# Minibinder substitutions against the PCI domain of 26S proteasome non-ATPase regulatory subunit 6

The target was the PCI domain of human 26S proteasome non-ATPase regulatory subunit 6.

Target sequence: DFKQAAELFLDTVSTFTSYELMDYKTFVTYTVYVSMIALERPDLREKVIKGAEILEVLHSLPAVRQYLFSLYECRYSVFFQSLAVVEQEMKKDWLFAPHYRYYVREMRIHAYSQLLESYRSLTLGYMAEAFGVGVEFIDQELSRFIAAGRLHCKIDKVNEIVETNRPDS

Starting binder: PPDSELSEPERRARLRRKWLAERARHKAQMEGELAALGGLSDEERRFGQEVLDAQLDLQMAFIDALT

Folding the sequences together gives this model.
Amino acid sequence: DFKQAAELFLDTVSTFTSYELMDYKTFVTYTVYVSMIALERPDLREKVIKGAEILEVLHSLPAVRQYLFSLYECRYSVFFQSLAVVEQEMKKDWLFAPHYRYYVREMRIHAYSQLLESYRSLTLGYMAEAFGVGVEFIDQELSRFIAAGRLHCKIDKVNEIVETNRPDS
Amino acid sequence: PPDSELSEPERRARLRRKWLAERARHKAQMEGELAALGGLSDEERRFGQEVLDAQLDLQMAFIDALT
């Protein structure tokens, strides 16, 4: 359960003492990675974004900071660039290396879902520009995740429109 | 048999066994390293175990999600 893991990481960050088994910057990096896959925006804001101890360390970890804040601030093109950097770091990390493809896929789904919650409909072109990718790539990605039951939207291929289940507000 | 001949459930079961074994080896290695560190207070040893437990919980979350 990723939420349980994130809670344990967050609890340990608050009581972290100098220790030879793992340096603090690495532990904070793991905490950010796990929190981003596990927590919804309100909890992410309260426990990580507002976390003074975490923010202090993130000043010396600009790539991790950008990864966290780009998603939180809905800057999706920057988020995808940051996620690509995270992917390369995870390939080299013993803890994440066996599972990094799953992590990256889940984070892409998360970002797509976050954008789609704001719209009843939007064009594929708009979405492609928002993420800084090609229309064909977004089309393939959304189609795959819809078929897998991971995204709950529809693609009108004739008009190139993504239709969500968002009611009028 | 090779992966190409396994059903999806059989492939998942083989992968789960592999990753659980890797997790168990990691746990044993880290506990051994923690035990070998001299001069740690009881509090420092508990904290080292908490760090390891967080890592082990994360590994378990990945294994459960992927298998």
């Amino acid at each position: 359960d990723f939420k349980q893991a994130a809670e344990l990481f967050l609890d340990t960050v608050s009581t972290f003492t100098s220790y030879e088994l793992m340096d603090y910057k690495t532990f904070v990096t793991y905490t950010v990675y796990v929190s981003m896959i596990a927590l919804e925006r309100p909890d992410l804001r309260e426990k990580v974004i507002k976390g003074a101890e975490i923010l202090e360390v993130l000043h010396s970890l600009p790539a991790v900071r950008q990864y966290l804040f780009s998603l939180y601030e809905c800057r999706y093109s920057v988020f995808f660039q940051s996620l690509a950097v995270v992917e390369q770091e995870m390939k080299k990390d013993w803890l994440f290396a066996p599972h990094y493809r799953y992590y990256v896929r889940e984070m892409r789904i998360h970002a797509y879902s976050q954008l789609l919650e704001s719209y009843r409909s939007l064009t594929l072109g708009y979405m492609a520009e928002a993420f800084g990718v090609g229309v064909e790539f977004i089309d393939q990605e959304l189609s795959r995740f819809i078929a897998a039951g991971r995204l709950h939207c529809k693609i009108d291929k004739v008009n190139e429109i993504v239709e969500t289940n968002r009611p009028d507000s | 048999p090779p992966d190409s001949e396994l059903s999806e459930p059989e492939r998942r079961a083989r992968l789960r066994r592999k990753w659980l074994a890797e997790r168990a080896r990691h746990k044993a290695q880290m506990e051994g390293e923690l035990a070998a560190l001299g001069g740690l207070s009881d509090e420092e040893r508990r904290f080292g175990q908490e760090v390891l437990d967080a890592q082990l919980d994360l590994q378990m979350a990945f294994i459960d999600a992927l298998t």

All structures and outcomes were computed rather than measured, so every statement about binding is a prediction.

## Trial 1: F47N

With F47N in the binder's second helix, predicted affinity fell sharply. The phenylalanine had rested against target T12, T15 and F16. The variant could not be placed reliably, leaving the cause unclear, and the starting design remained the running best.

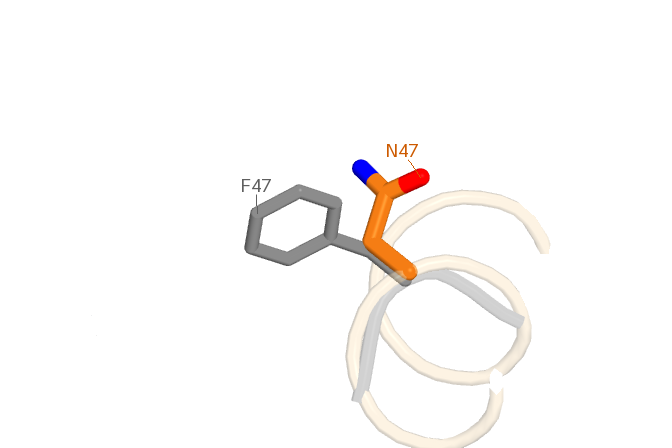
Close-up of F47N with the old binder laid onto the new pose, the old side chain gray, the new one orange and target residues, where drawn, blue. The close-ups each come from a single predicted structure, whose polar contacts are dashed; the description keeps to bonds found in a majority of the models.

## Trial 2: L58F

L58F, also in the second helix, made the modelled interaction far weaker and was discarded. Leucine had occupied a hydrophobic pocket formed by target F2, F9, V34, L95 and F96. The bulkier ring may not have fitted, although no dependable model of the complex was obtained.

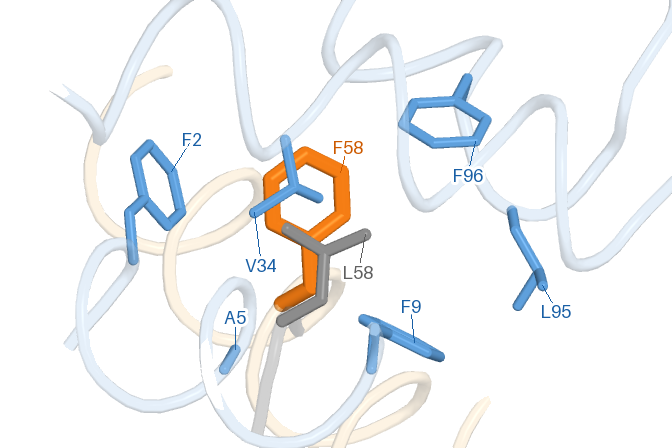
L58F with target F2, A5, F9, V34, L95 and F96.

## Trial 3: Q59M

The modelled interface deteriorated greatly with Q59M, which was not kept. This second-helix glutamine had touched only target L95, and the variant's placement was uncertain. The contacts did not explain so large a loss.

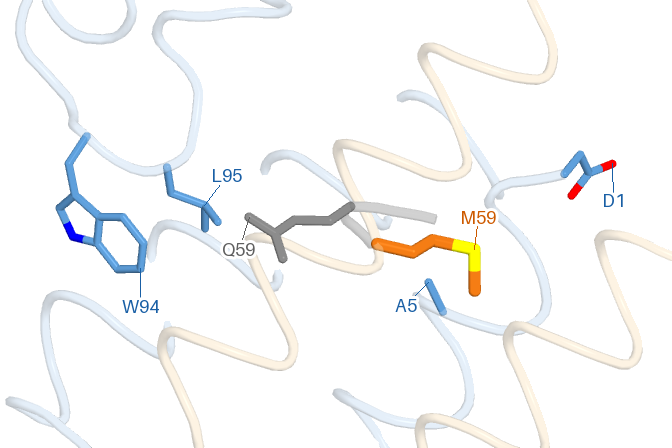
Q59M with target D1, A5, W94 and L95.

## Trial 4: E50K

Predicted affinity rose with E50K, which entered the running best. The second-helix glutamate had only grazed target T12 and T15, whereas lysine formed a salt bridge with D11, lay against T12 and hydrogen-bonded to T15. Replacing a negative charge near the acidic D11 probably helped.

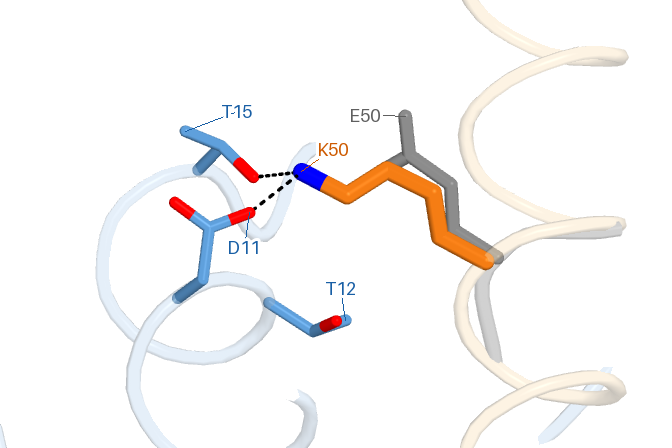
E50K with target D11, T12 and T15.

## Trial 5: Q59R

Q59R left predicted affinity about the same and was not adopted. Arginine kept the contact with target L95, reached W94 and hydrogen-bonded to its backbone and to H99. Losses elsewhere, including the bond from binder K50 to target T15, may have offset these gains.

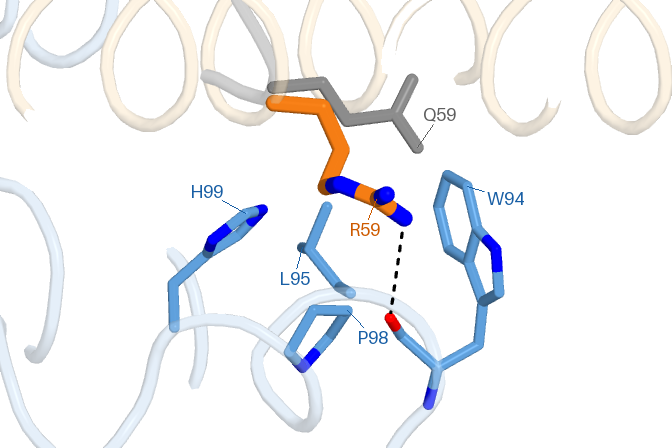
Q59R with target W94, L95, P98 and H99.

## Trial 6: D57A and L66E

The variant carrying D57A and L66E, both in the second helix, was predicted to bind more tightly and became the running best. Alanine retained aspartate's contact with target A5, removing a charge beside a nonpolar residue. Leucine had leaned on target H99 and Y102, while glutamate kept Y102 and hydrogen-bonded to H99. Either substitution could have helped, and neither was tested alone.

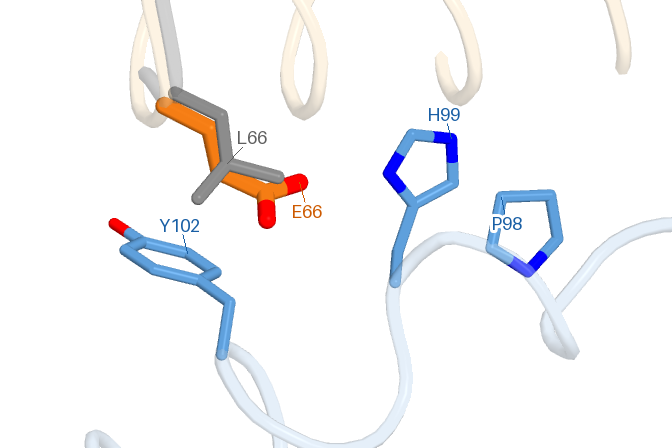
L66E with target P98, H99 and Y102.

## Trial 7: W19H and A57I

Together, W19H and A57I made little difference to the modelled interaction, and neither was kept. In the first helix, histidine met target P98 and H99 as tryptophan had. Isoleucine extended alanine's contact with target A5 to Q4, without a net benefit for the pair.

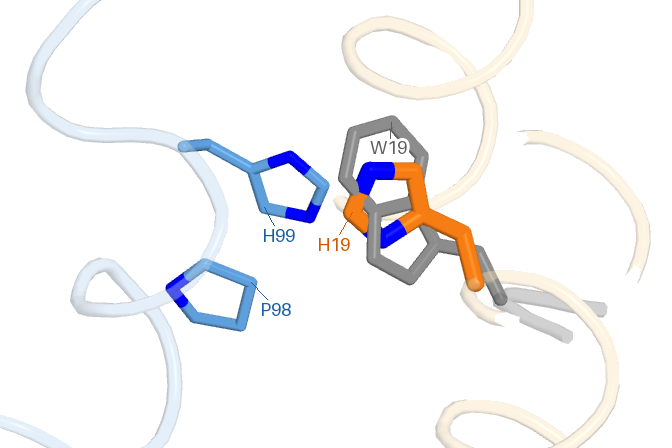
W19H with target P98 and H99.

## Trial 8: F47R

Predicted affinity held steady with F47R, so the running best stood. Phenylalanine's contacts with target T12 and F16 gave way to contacts with T15, T17 and Y19 and a hydrogen bond to the T15 backbone. An aromatic ring thus appeared dispensable in this background.

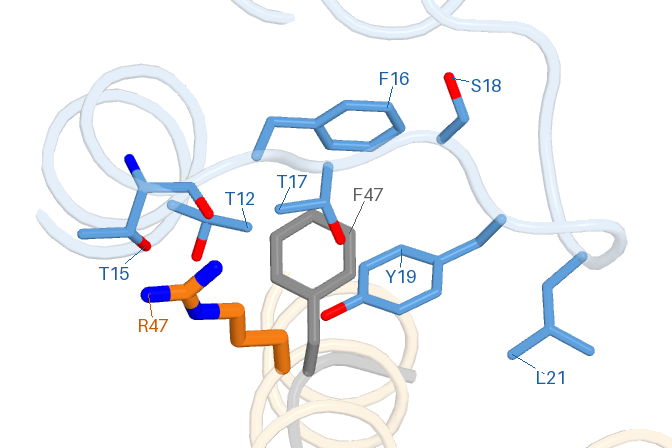
F47R with target T12, T15, F16, T17, S18, Y19 and L21.

## Trial 9: H26N

H26N, in the first helix, had no clear effect on predicted affinity and was set aside. Both histidine and asparagine lay against target W94, suggesting that the smaller side chain sufficed.

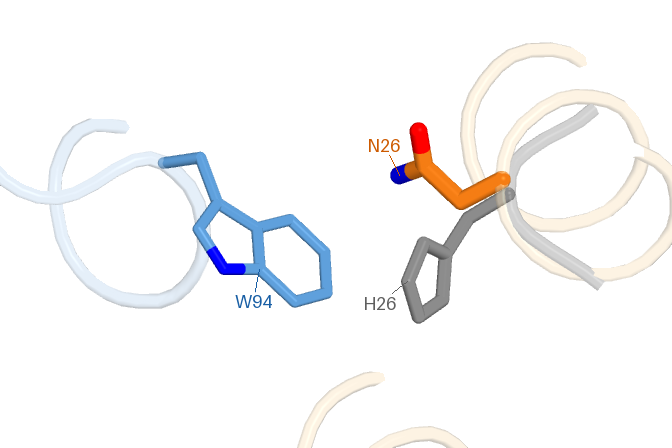
H26N with target W94.

## Trial 10: Q59F

The Q59F variant was predicted to bind about as tightly as the running best and did not replace it. Where glutamine had touched target L95, the ring also covered W94, P98 and H99, while binder K50 lost contact with target T12. Broader coverage brought no evident advantage.

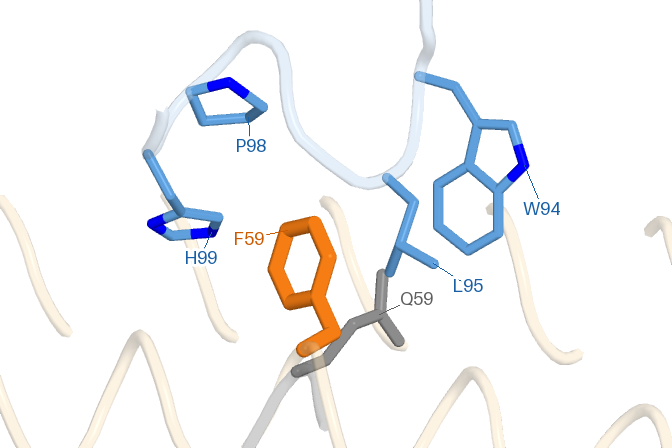
Q59F with target W94, L95, P98 and H99.

## Trial 11: F47N

F47N, now made alongside E50K, D57A and L66E, slightly improved the modelled interface and was carried forward. Phenylalanine had contacted target T12 and F16. Asparagine sat against F16 and T17, hydrogen-bonding to the backbone of T15, T17 and S18 and to the T17 and S18 side chains. The backbone of binder G48 also bonded to target S18.

A short amide plausibly suited the exposed polar groups of this target loop. Because the same substitution had sharply lowered predicted affinity in the starting design, its effect appeared to depend on the rest of the binder.

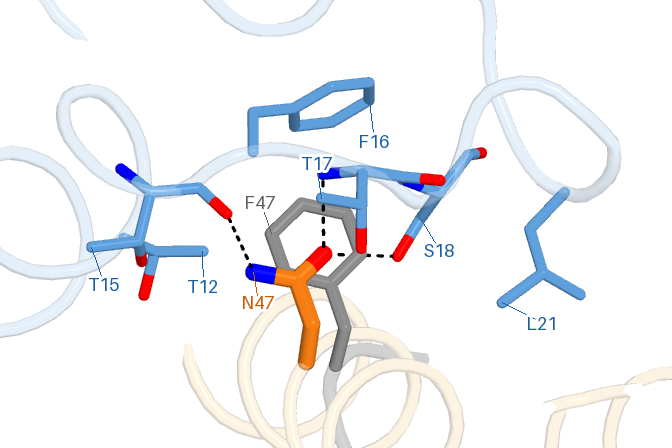
F47N with target T12, T15, F16, T17, S18 and L21.

## Trial 12: K50R

The modelled interaction was essentially unchanged by K50R, and lysine was retained. Arginine stayed against target T12 but exchanged the D11 salt bridge for a hydrogen bond to T15, apparently an even trade.

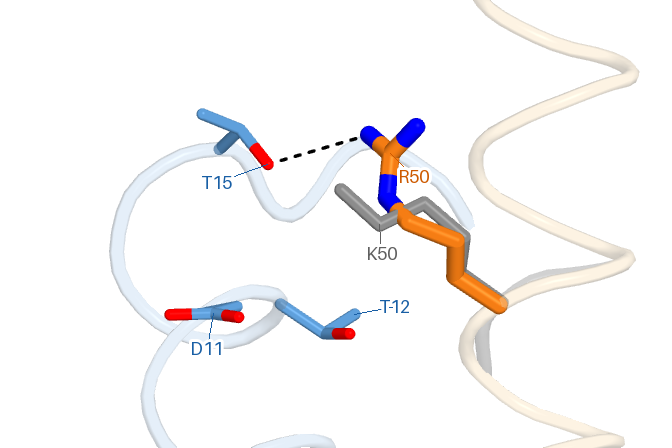
K50R with target D11, T12 and T15.

## Trial 13: L37Q and N47Q

Combining L37Q with N47Q left predicted affinity much as it was, and neither was adopted. In the binder's loop, leucine had touched target E20 and L21, whereas Q37 reached only E20. Binder Q47 replaced asparagine's network with hydrogen bonds to target T15 and, through its own backbone, S18. The full network therefore seemed unnecessary.

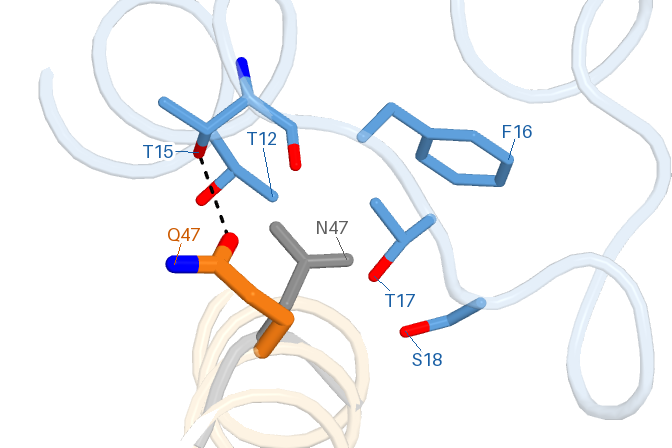
N47Q with target T12, T15, F16, T17 and S18.

## Trial 14: H26M and K50N

With H26M and K50N, the modelled interface neither improved nor deteriorated appreciably, and the running best stood. Methionine preserved histidine's contact with target W94. Asparagine lost the salt bridge to target D11 and only brushed T12. Unless methionine compensated, this suggested that the earlier gain at binder position 50 owed more to removing glutamate than to forming the bridge.

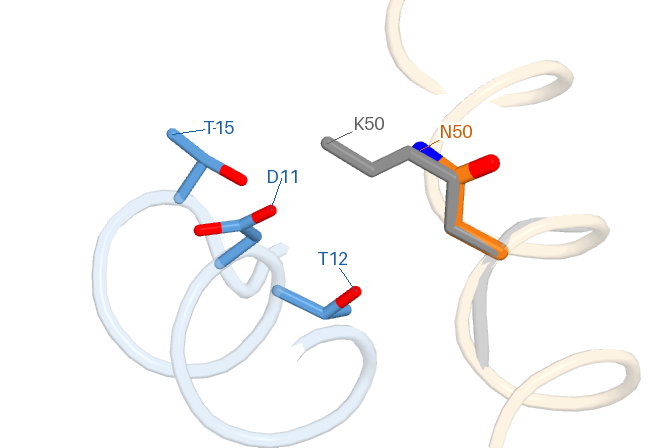
K50N with target D11, T12 and T15.

## Trial 15: E44N

Predicted affinity scarcely moved with E44N, which was not retained. Early in the second helix, glutamate had made marginal contact with target T17, and asparagine hydrogen-bonded to it. Lost contacts elsewhere, such as that of binder A54 with target F27, may have cancelled any benefit.

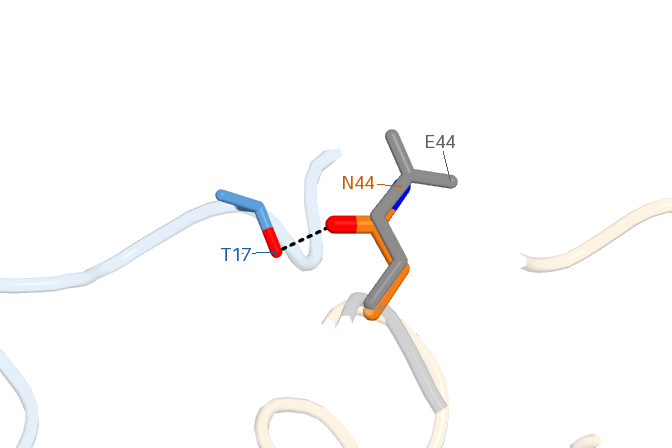
E44N with target T17.

## Trial 16: L58V

L58V gave a modelled interaction of similar strength, and leucine stayed. Valine still reached target F2, F9, V34 and L95 but no longer F96. The pocket seemed to tolerate a smaller aliphatic residue better than a larger aromatic one, although L58F had been tested in a different background.

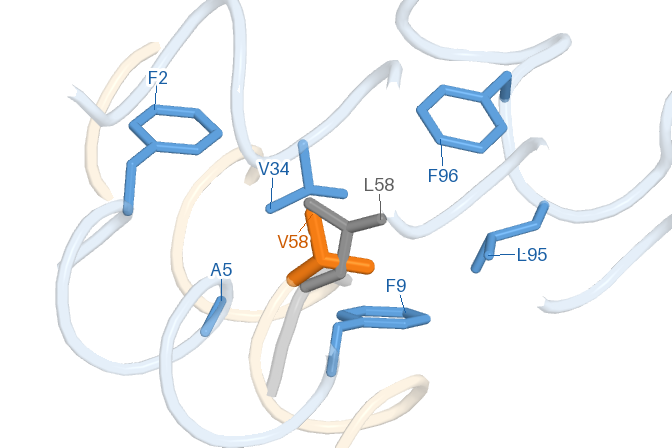
L58V with target F2, A5, F9, V34, L95 and F96.

## Trial 17: W19L and V51K

The variant with W19L and V51K was predicted to bind more weakly and was rejected. Leucine kept tryptophan's contact with target H99 but lost P98. In the second helix, valine had nestled among target F16, M22 and F27, whereas lysine lost M22 and hydrogen-bonded to the T17 backbone. A charge in this hydrophobic patch may have been costly, but the effects of the substitutions were not separated.

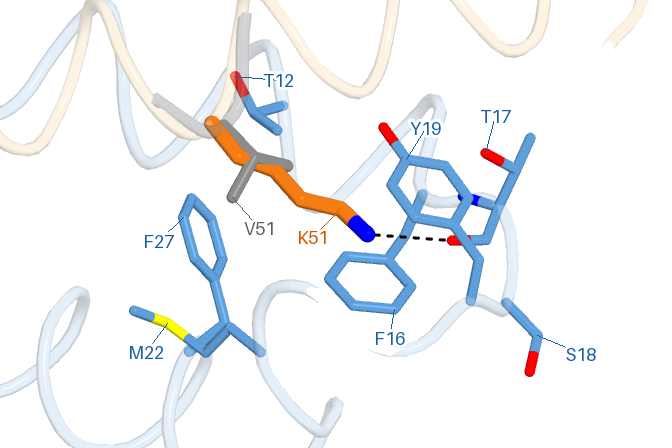
V51K with target T12, F16, T17, S18, Y19, M22 and F27.

## Trial 18: H26M and A54Y

Predicted affinity fell with H26M and A54Y, so neither was kept. Methionine again met target W94, as histidine had. The second-helix alanine had fitted against target L8, F9 and F27, while tyrosine lost F27 and hydrogen-bonded to T12. Binder N47 also lost its bond to the target T15 backbone and its contact with F16. Since H26M had been tolerated alongside K50N, the bulky tyrosine was the likelier cause.

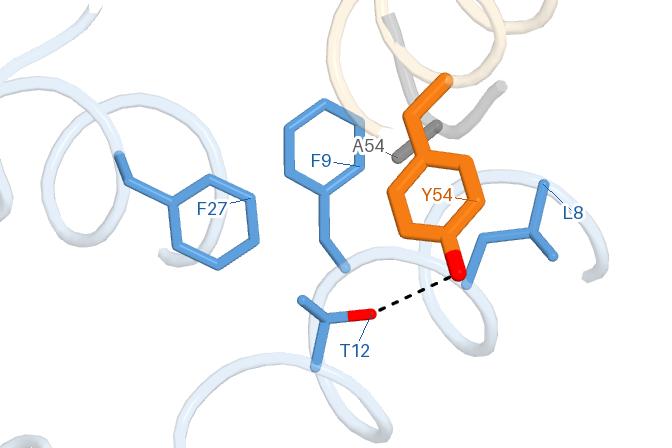
A54Y with target L8, F9, T12 and F27.

## The overall best design

The best design came from trial 11 and carried F47N, E50K, D57A and L66E. It was predicted to bind far more tightly than the start, and its interface was modelled with confidence.

Final binder: PPDSELSEPERRARLRRKWLAERARHKAQMEGELAALGGLSDEERRNGQKVLDAQLALQMAFIDAET

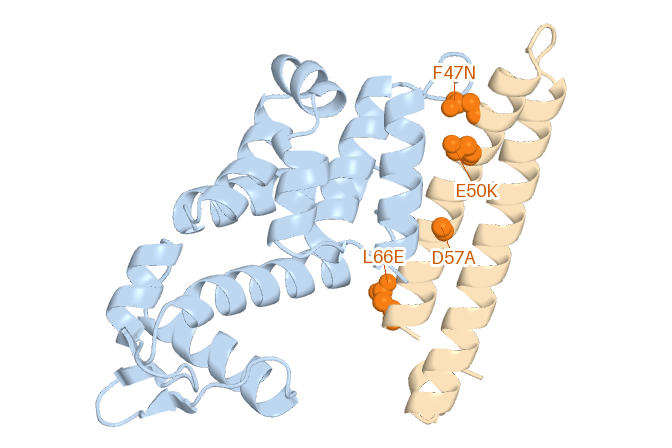
The final complex, with the target pale blue, the binder pale orange and the side chains that differ from the start as orange spheres.

## What the predictions favored

The predictions favored a nonpolar face along the binder's second helix. At its center, binder L58 filled the pocket of target F2, F9, V34, L95 and F96, where valine also served. Binder V51 covered target F16, M22 and F27, and the small binder A54 fitted against target L8, F9 and F27. Binder F62, never varied, met a largely aromatic cluster including target F2, F96, Y102 and Y103.

Around this core, the favored binder had a hydrogen-bonding asparagine at 47, a non-acidic residue at 50 near target D11, and alanine at 57 together with glutamate at 66, the latter facing target H99. The preference at 47 was slight and appeared only with the other substitutions present. In the first helix, binder W19 and H26 covered target P98, H99 and W94 but tolerated some replacement.

The predictions argued against phenylalanine at binder position 58 and methionine at 59, at least in the starting design, and, less certainly, against a charge at 51 or a large ring at 54. Extra contacts at the margins, as at 44 and 59, did not by themselves raise predicted affinity.